The starting design is a nanobody modelled against a PepSY-like domain-containing protein from Mesonia, and it sits mainly on the target's β-strands. Everything said here about binding, structures and outcomes alike, comes from computational prediction and has not been measured.

Target sequence: MKILKIALLFFFGSITVYAQDLKMDEVPAKVVSTFEKEFLKANDVAWEKDKNNYKVAFKRNQMDYEVWYSSTEKEVKREVELLKSQLPKAVTKTLNKKYAAYKTGDAKMIKRASKKTLYRVEIEKENLEKIITFDENGSVLGVRTNR

Starting binder sequence: QVQLVESGGGLVQAGGSLRLSCAASGRTLRVFAMGWFRQAQGKEREFVATIFLDSGKTYYTNSVKGRFTISRDDATNTVYLQMNSLKPEDTAIYYCAASDDPDPDEVYRPDFYEYWGQGTQVTVSS

This is the structural model for those sequences.
């Protein structure tokens, strides 16, 4: 699944200002430098202002990344789209045991500063859709269901 | 993207009641928590109440416990704040907020919430 489903939100015609596209010179130089040192060979780089943070979306090693930096160049959060095979084995084990009837869709790793790494997995069965958040040990931290 | 639209604000006499509504739209399945903050004139935005949409667990600031009740309607992606025994100090703009974070330890902090509504005015006359 592509992280760029933001276009569907503009369909509602709301005046809600989400993220604003930024040119690179509108991003603090230390933030750009920190990004470039961390993620060598990043492709399709796009910057946005997201509230008080600078978000960069890019591809690297055939994976889709989003990384949020504070104005002081600290990494606040990153999200990485994963293939099902890239999920921790403990997460896959829980999926197979508790949600065997569901097909796995999009998956993400979410890393936040000073917090546990999370894995968000979309699963579906017929008209039912769930988004499950796991820790790295396969524990279910939250479940949302479309009814 | 998630959009939040508040309604139900207005003018009410002290001791009266109001019910605020917050309708969520867009990618609502990613939302784990929805809640309310309020901002009185000249003050900082403060936590009022939050409900977790998977567990139904609720959290309230102390000054509203026993008077306000947060609830949800999953079929309509709507969260309600029933405000009873209203006092003049409850006068504020009330904002709906939503979070995609399942961690309940952060519910009182504004930066826990990714999405915000435009706000609805509640005025309680003495």
């Amino acid at each position: 699944m592509k992280i760029l489903k933001i276009a569907l939100l503009f369909f509602f015609g709301s005046i809600t200002v989400y993220a604003q596209d930024l040119k690179m010179d509108e991003v603090p130089a230390k933030v750009v430098s920190t990004f470039e040192k961390e993620f060598l060979k990043a492709n399709d780089v796009a910057w946005e202002k997201d509230k008080n943070n600078y978000k960069v979306a890019f591809k690297r090693n055939q994976m889709d990344y989003e990384v949020w930096y504070s104005s002081t160049e600290k990494e606040v959060k990153r999200e990485v789209e994963l293939l099902k095979s890239q999920l921790p084995k403990a997460v896959t084990k829980t999926l197979n045991k508790k949600y065997a009837a569901y097909k796995t869709g999009d998956a993400k790793m979410i890393k936040r500063a000073s917090k546990k790494t999370l894995y968000r997995v979309e699963i579906e069965k017929e008209n039912l859709e769930k988004i499950i958040t796991f820790d790295e040990n396969g524990s279910v931290l939250g479940v949302r269901t479309n009814r | 993207q998630v959009q939040l639209v508040e309604s139900g604000g207005g003018l009410v006499q002290a001791g009266g009641s109001l019910r605020l509504s917050c309708a969520a739209s867009g990618r609502t399945l990613r939302v784990f928590a929805m809640g309310w903050f309020r901002q009185a004139q000249g003050k900082e935005r403060e936590f009022v109440a939050t409900i977790f949409l998977d567990s139904g667990k609720t959290y309230y600031t102390n000054s509203v416990k026993g008077r306000f009740t947060i609830s949800r309607d999953d079929a309509t992606n709507t969260v309600y704040l029933q405000m009873n025994s209203l006092k003049p100090e409850d006068t504020a703009i009330y904002y709906c907020a939503a979070s995609d974070d399942p961690d309940p330890d952060e519910v009182y902090r504004p930066d826990f919430y990714e999405y915000w509504g435009q706000g609805t005015q509640v005025t309680v006359s003495s």

Residues are numbered sequentially along each chain, without an antibody numbering scheme. In the binder's CDR1, R27 pairs with target E122, while L29, V31 and F32 settle around target I131 and R144. CDR2 meets target V143 and R144. In CDR3, D100 and D101 form salt bridges with target R120, R112 and K115, and P102 rests on target T133 and L141. Each step applies script-chosen changes to the incumbent, the best design so far, which is initially this one.

The first step changes L to G at position 29, R to S at position 30 and P to D at position 102. Compared with the incumbent, this binder shows a large predicted loss of affinity. No reliable pose emerges. Glycine removes the side chain that lay across target E129, I131 and R144 to N146, and aspartate puts a charge where proline met target L141. Either could be costly, but the changes cannot be separated.

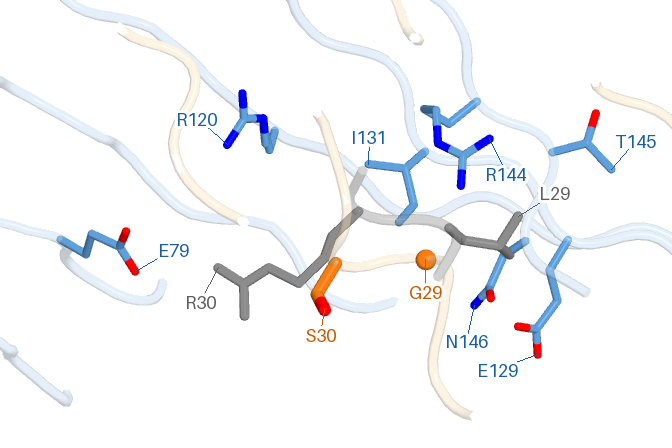
L to G at position 29 and R to S at position 30 near target R120, I131 and R144, with old side chains gray, new ones orange and target residues blue. Throughout, dashed lines are the polar contacts of just the one model drawn; the text follows the consensus of the predictions, so the two can differ.

With D to E at position 101, the design matches the incumbent in predicted binding and is not kept. The longer acid retains the salt bridge to target R112 and gives up the one to target K115, which binder E106 takes over. The charge pairs seem simply to be redistributed.

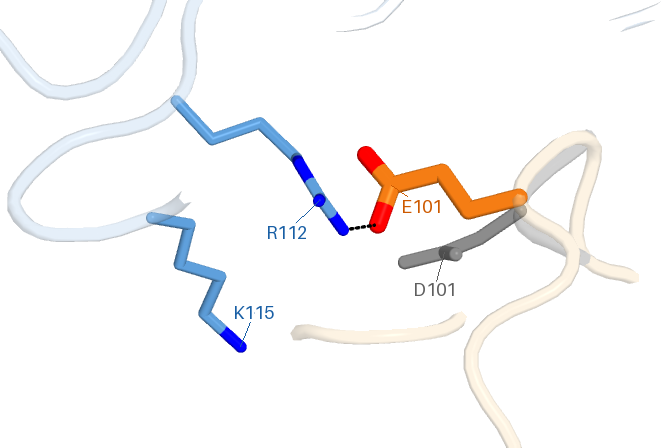
D to E at position 101, with target R112 and K115.

The next step combines F to N at position 32, L to R at position 53 and Y to N at position 115. Affinity is estimated to be far lower than the incumbent's, and the variant cannot be placed with confidence. Binder F32 had covered target G142 to R144, and L53 had leaned on R144, while Y115 only grazed target K51. Losing the ring and bringing a positive charge toward R144 are both plausible causes.

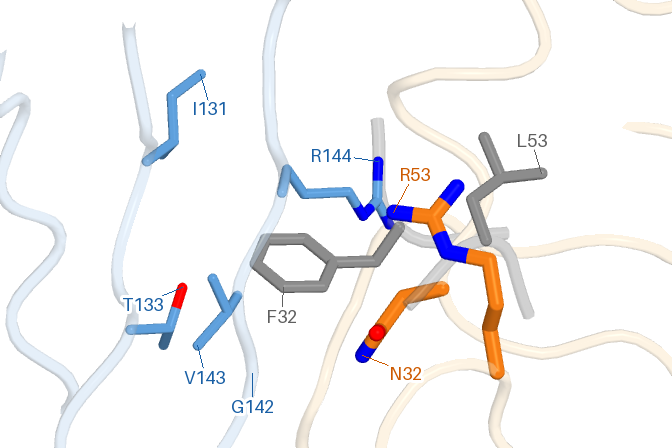
F to N at position 32 and L to R at position 53, with target I131, G142, V143 and R144.

Relative to the incumbent, Y in place of D at position 101 makes the predicted interaction much stronger. Tyrosine lies against target R112 and hydrogen-bonds to target K77. The salt bridges that aspartate made are replaced, as binder D103 pairs with R112 and E106 with K115. The ring probably adds contact surface while neighbouring acids still satisfy the charges. This design becomes the incumbent.

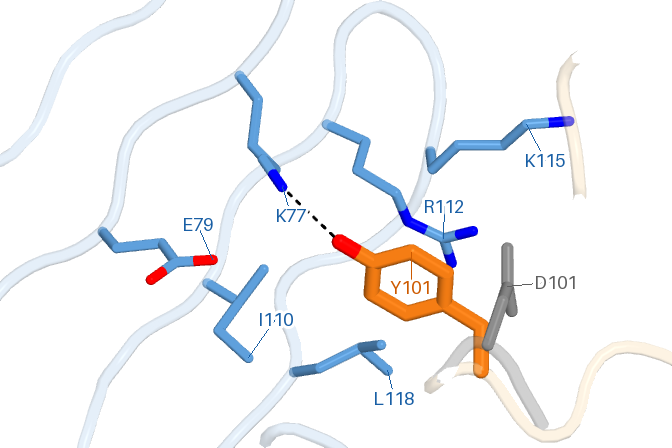
D to Y at position 101, with target K77, I110, R112, K115 and L118.

Upon changing F to R at position 52, the complex is predicted to form about as readily as before. Phenylalanine had no lasting contact, and arginine only brushes target L141. Binder D54 loses its hydrogen bond to the backbone of target V143 at no evident net cost. The incumbent stays.

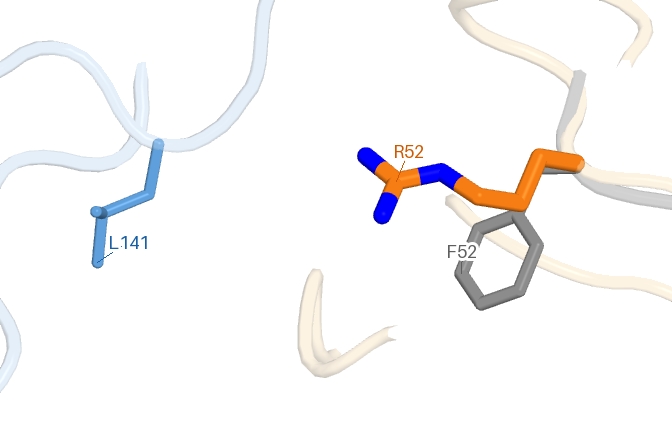
F to R at position 52, with target L141.

The binder carrying L to F at position 29 and D to E at position 54 shows a predicted loss of affinity against the incumbent. Phenylalanine touches target I131 and N146 but misses E129, R144 and T145, which leucine also reached. Binder E54 gains a salt bridge to target R144 and a hydrogen bond to T145, and R30 pairs with target E122. These additions may not compensate for a poorer fit at position 29, though neither change is tested alone.

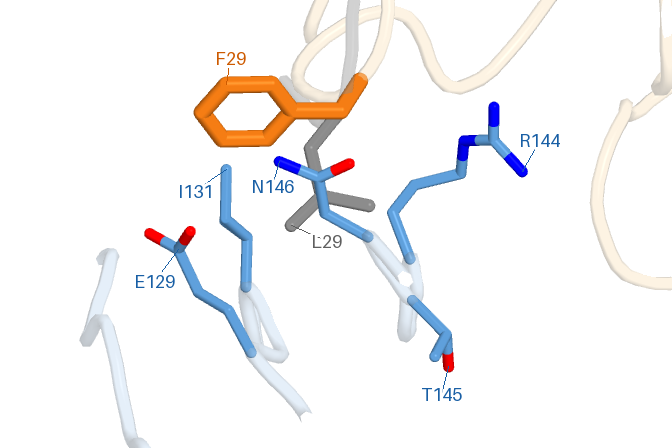
L to F at position 29, with target E129, I131, R144, T145 and N146.

With R to S at position 30 and P to L at position 102, the design underperforms the incumbent in predicted binding. Serine lifts a positive charge away from target R120 but makes almost no contact. Leucine forms a backbone hydrogen bond with target L141 and lies against L141 and G142. The pose moves, and binder Y101 leaves target R112, which may be part of the cost.

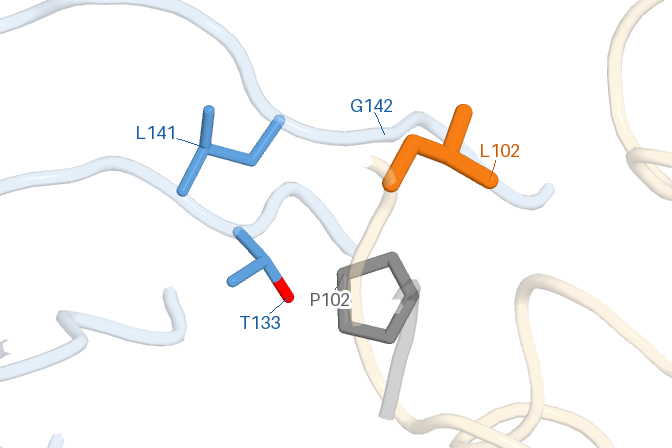
P to L at position 102, with target T133, L141 and G142.

For F to R at position 52 together with E to Q at position 114, estimated affinity is far below the incumbent's. Binder E114 had a salt bridge to target K77 and a backbone hydrogen bond to target K51. In the altered pose, neither Q114 nor R52 engages the target consistently. Because R52 alone was neutral, suspicion falls on the lost acid or on the combination.

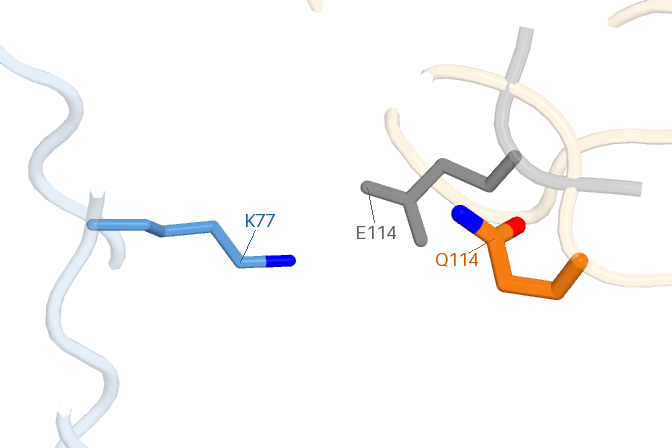
E to Q at position 114, with target K77.

Changing R to F at position 30 makes the predicted interaction neither stronger nor weaker than the incumbent's. The ring lies against target R120 and I131, where arginine had brought its charge near R120. A large uncharged side chain is evidently tolerated, but it is not carried forward.

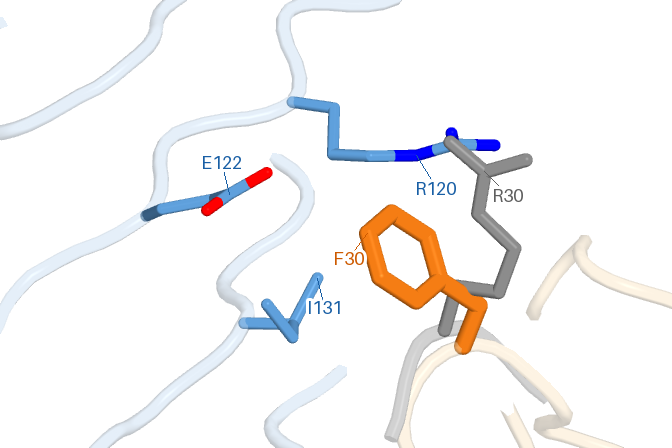
R to F at position 30, with target R120, E122 and I131.

Upon changing V to I at position 31, F to R at position 52 and P to L at position 102, the complex is predicted to form more readily. Binder I31 keeps the backbone hydrogen bond to target R144, R52 bonds to the backbone of target L141, and the L102 backbone bonds to target T133. The binder repositions so that R30 pairs with target E122 and joins F32 against target I131, while L29 loses much of its contact. The gain may come from this reseating and cannot be assigned to one change. All three enter the new incumbent.

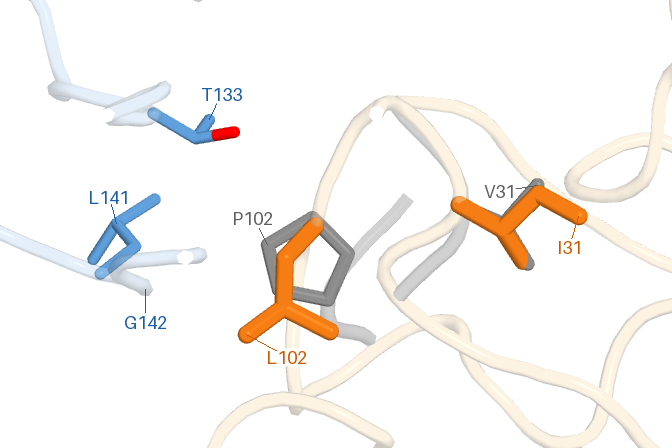
P to L at position 102 and V to I at position 31, with target T133, L141 and G142.

Against this incumbent, the binder carrying only R to S at position 30 shows a large predicted loss of affinity. No dependable pose is found. Serine can supply neither arginine's salt bridge to target E122 nor its reach to target I131. Since phenylalanine was tolerated earlier, size may matter here as much as charge.

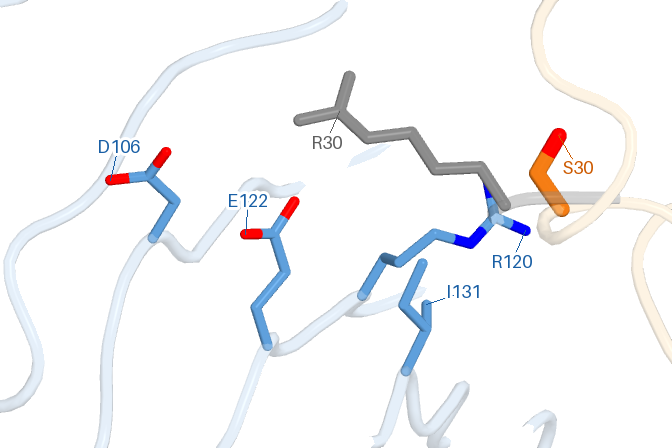
R to S at position 30, with target D106, R120, E122 and I131.

With L to F at position 53 and Y to F at position 113, the design outperforms the incumbent in predicted binding. Binder F53 lies against target R144, as leucine did, and an aromatic face generally suits an arginine side chain. Binder L29 regains its hold on target E129, I131 and R144, although the backbone-mediated hydrogen bonds of positions 52 to 54 disappear. Position 113 has no lasting contact before or after, but an indirect effect cannot be excluded. Both changes are kept in the new incumbent.

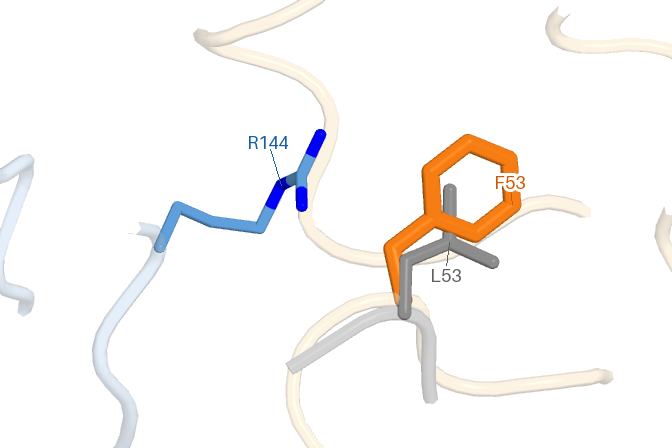
L to F at position 53, with target R144.

For D to E at position 100, affinity is estimated to be lower than the incumbent's. Both acids make the same salt bridge and backbone hydrogen bond to target R120, so the local contacts do not explain the result. Binder L29, however, comes away from target E129, I131 and R144, suggesting that the extra length disturbs the seating of CDR1.

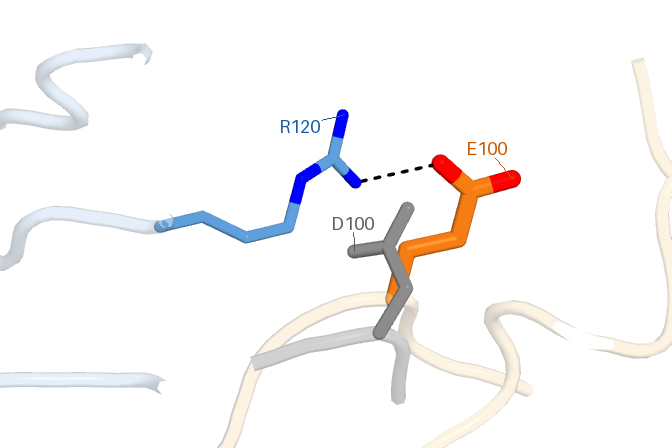
D to E at position 100, with target R120.

Relative to the incumbent, I to Q at position 31 with P to V at position 104 makes the predicted interaction much weaker. The resulting pose is too uncertain to interpret. Binder I31 had bonded to target R144 through its backbone, and P104 had rested on target L141. A β-branched residue and a proline both restrict the backbone, so either replacement might loosen a loop.

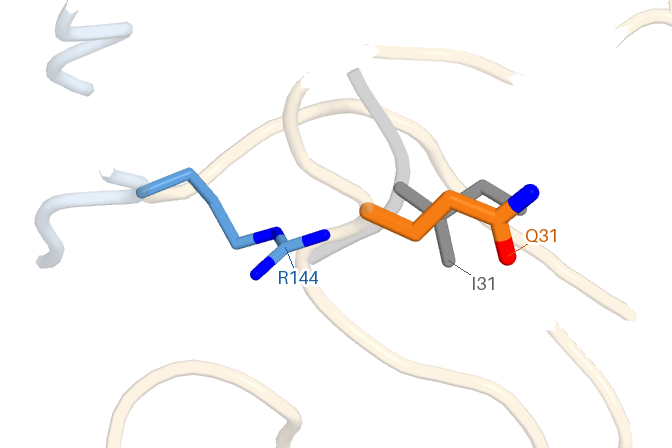
I to Q at position 31, with the variant laid onto the earlier design's pose beside target R144.

Upon changing T to A at position 28 and R to D at position 109, the complex is predicted to form far less readily, with no trustworthy pose. Binder T28 hardly reached target R144, and R109 sat near the like charges of target R112 and K115, so an acid might seem suitable. The contacts do not account for this loss.

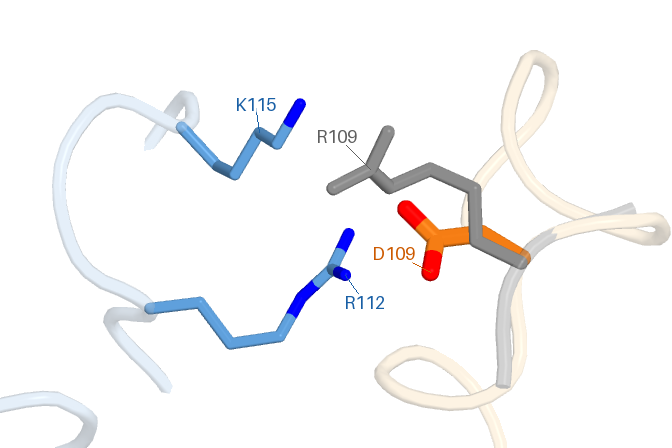
R to D at position 109, with the variant laid onto the earlier design's pose beside target R112 and K115.

The binder carrying Y to L at position 101 and L to Y at position 102 shows a large predicted loss of affinity against the incumbent. Binder Y101 had lain against target I110 and L118 and hydrogen-bonded to R112, while the L102 backbone had bonded to target T133. After the swap neither position holds a contact, and binder D103 loses its salt bridge to target K116. The ring's exact place in the loop appears to matter.

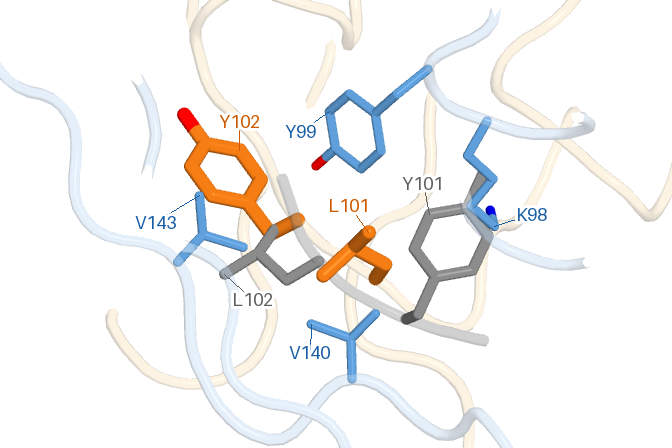
Y to L at position 101 and L to Y at position 102, with the old binder laid onto the new pose near target K98, Y99, V140 and V143.

With T to Q at position 28, R to Q at position 30 and L to K at position 102, the design falls far short of the incumbent in predicted binding. Its placement is unresolved. Glutamine cannot reproduce the salt bridges from binder R30 to target D106 and E122, and lysine adds positive charge near an already basic surface. The share due to each change is unknown.

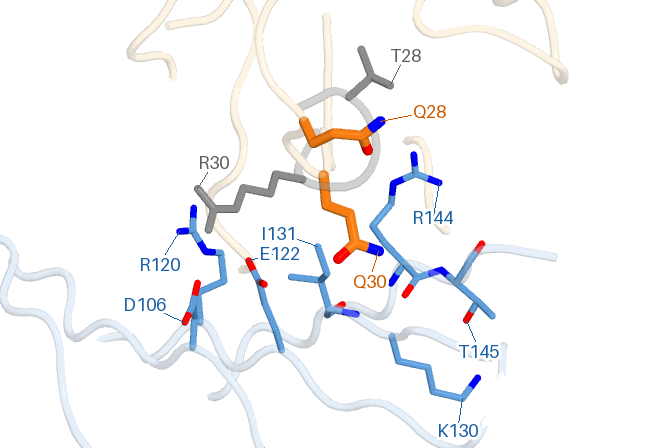
R to Q at position 30 and T to Q at position 28, with the variant laid onto the earlier design's pose beside target D106, R120, E122, I131 and R144.

For Y to H at position 101 with D to N at position 103, estimated affinity is far lower than the incumbent's. No credible pose is obtained. Histidine offers a smaller, more polar ring to target I110 and L118, and asparagine lacks the charge that paired binder D103 with target R112 and K116. Either or both could be responsible.

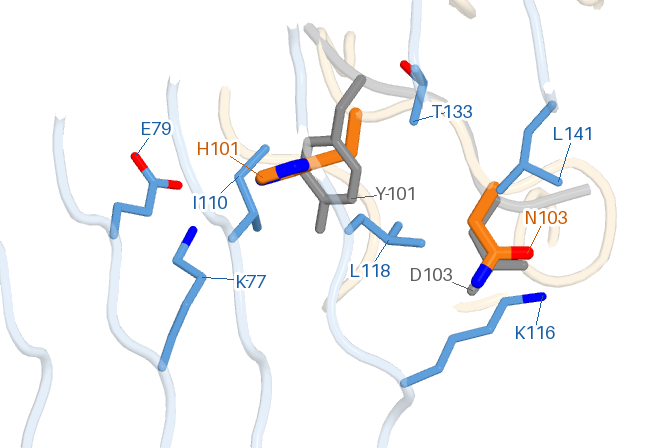
Y to H at position 101 and D to N at position 103, with the variant laid onto the earlier design's pose beside target K77, I110, K116 and L118.

The best design overall is the incumbent from step 12. It carries I31, R52, F53, Y101, L102 and F113, has a confidently modelled interface, and is predicted to bind far more strongly than the start.

Final binder sequence: QVQLVESGGGLVQAGGSLRLSCAASGRTLRIFAMGWFRQAQGKEREFVATIRFDSGKTYYTNSVKGRFTISRDDATNTVYLQMNSLKPEDTAIYYCAASDYLDPDEVYRPDFFEYWGQGTQVTVSS

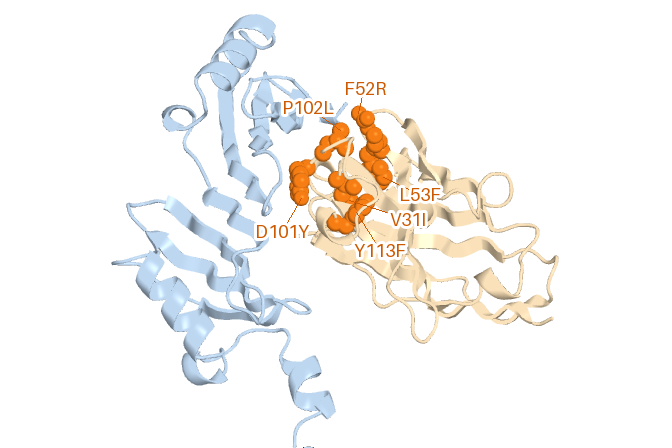
The whole final complex, with the target pale blue, the binder pale orange and side chains that differ from the start as orange spheres.

The predictions favor a binder that covers the target's strands with large side chains and meets its basic residues with acids. In CDR3, the clearest preference is tyrosine over an acid at position 101, against target I110, L118 and R112. Around it, the favored design keeps the shorter acid D100 at target R120, and D103, E106 and D111 at the patch of target R112, K115 and K116. In CDR1, it has leucine at 29 and phenylalanine at 32 over target I131 and R144, a β-branched residue at 31, and arginine at 30 reaching target D106 and E122. A nonpolar residue at 53, phenylalanine in the best design, also covers R144.

The predictions argue most directly against serine at 30 and glutamate at 100. Combined changes give weaker grounds for avoiding polar replacements at 31, 32 and 53, charges at 102, removal of the tyrosine at 101 or the proline at 104, and neutralization of D103 or E114. Adding a salt bridge or removing a nearby like charge does not by itself ensure better predicted binding, so each change is best judged by how both CDR1 and CDR3 sit afterwards.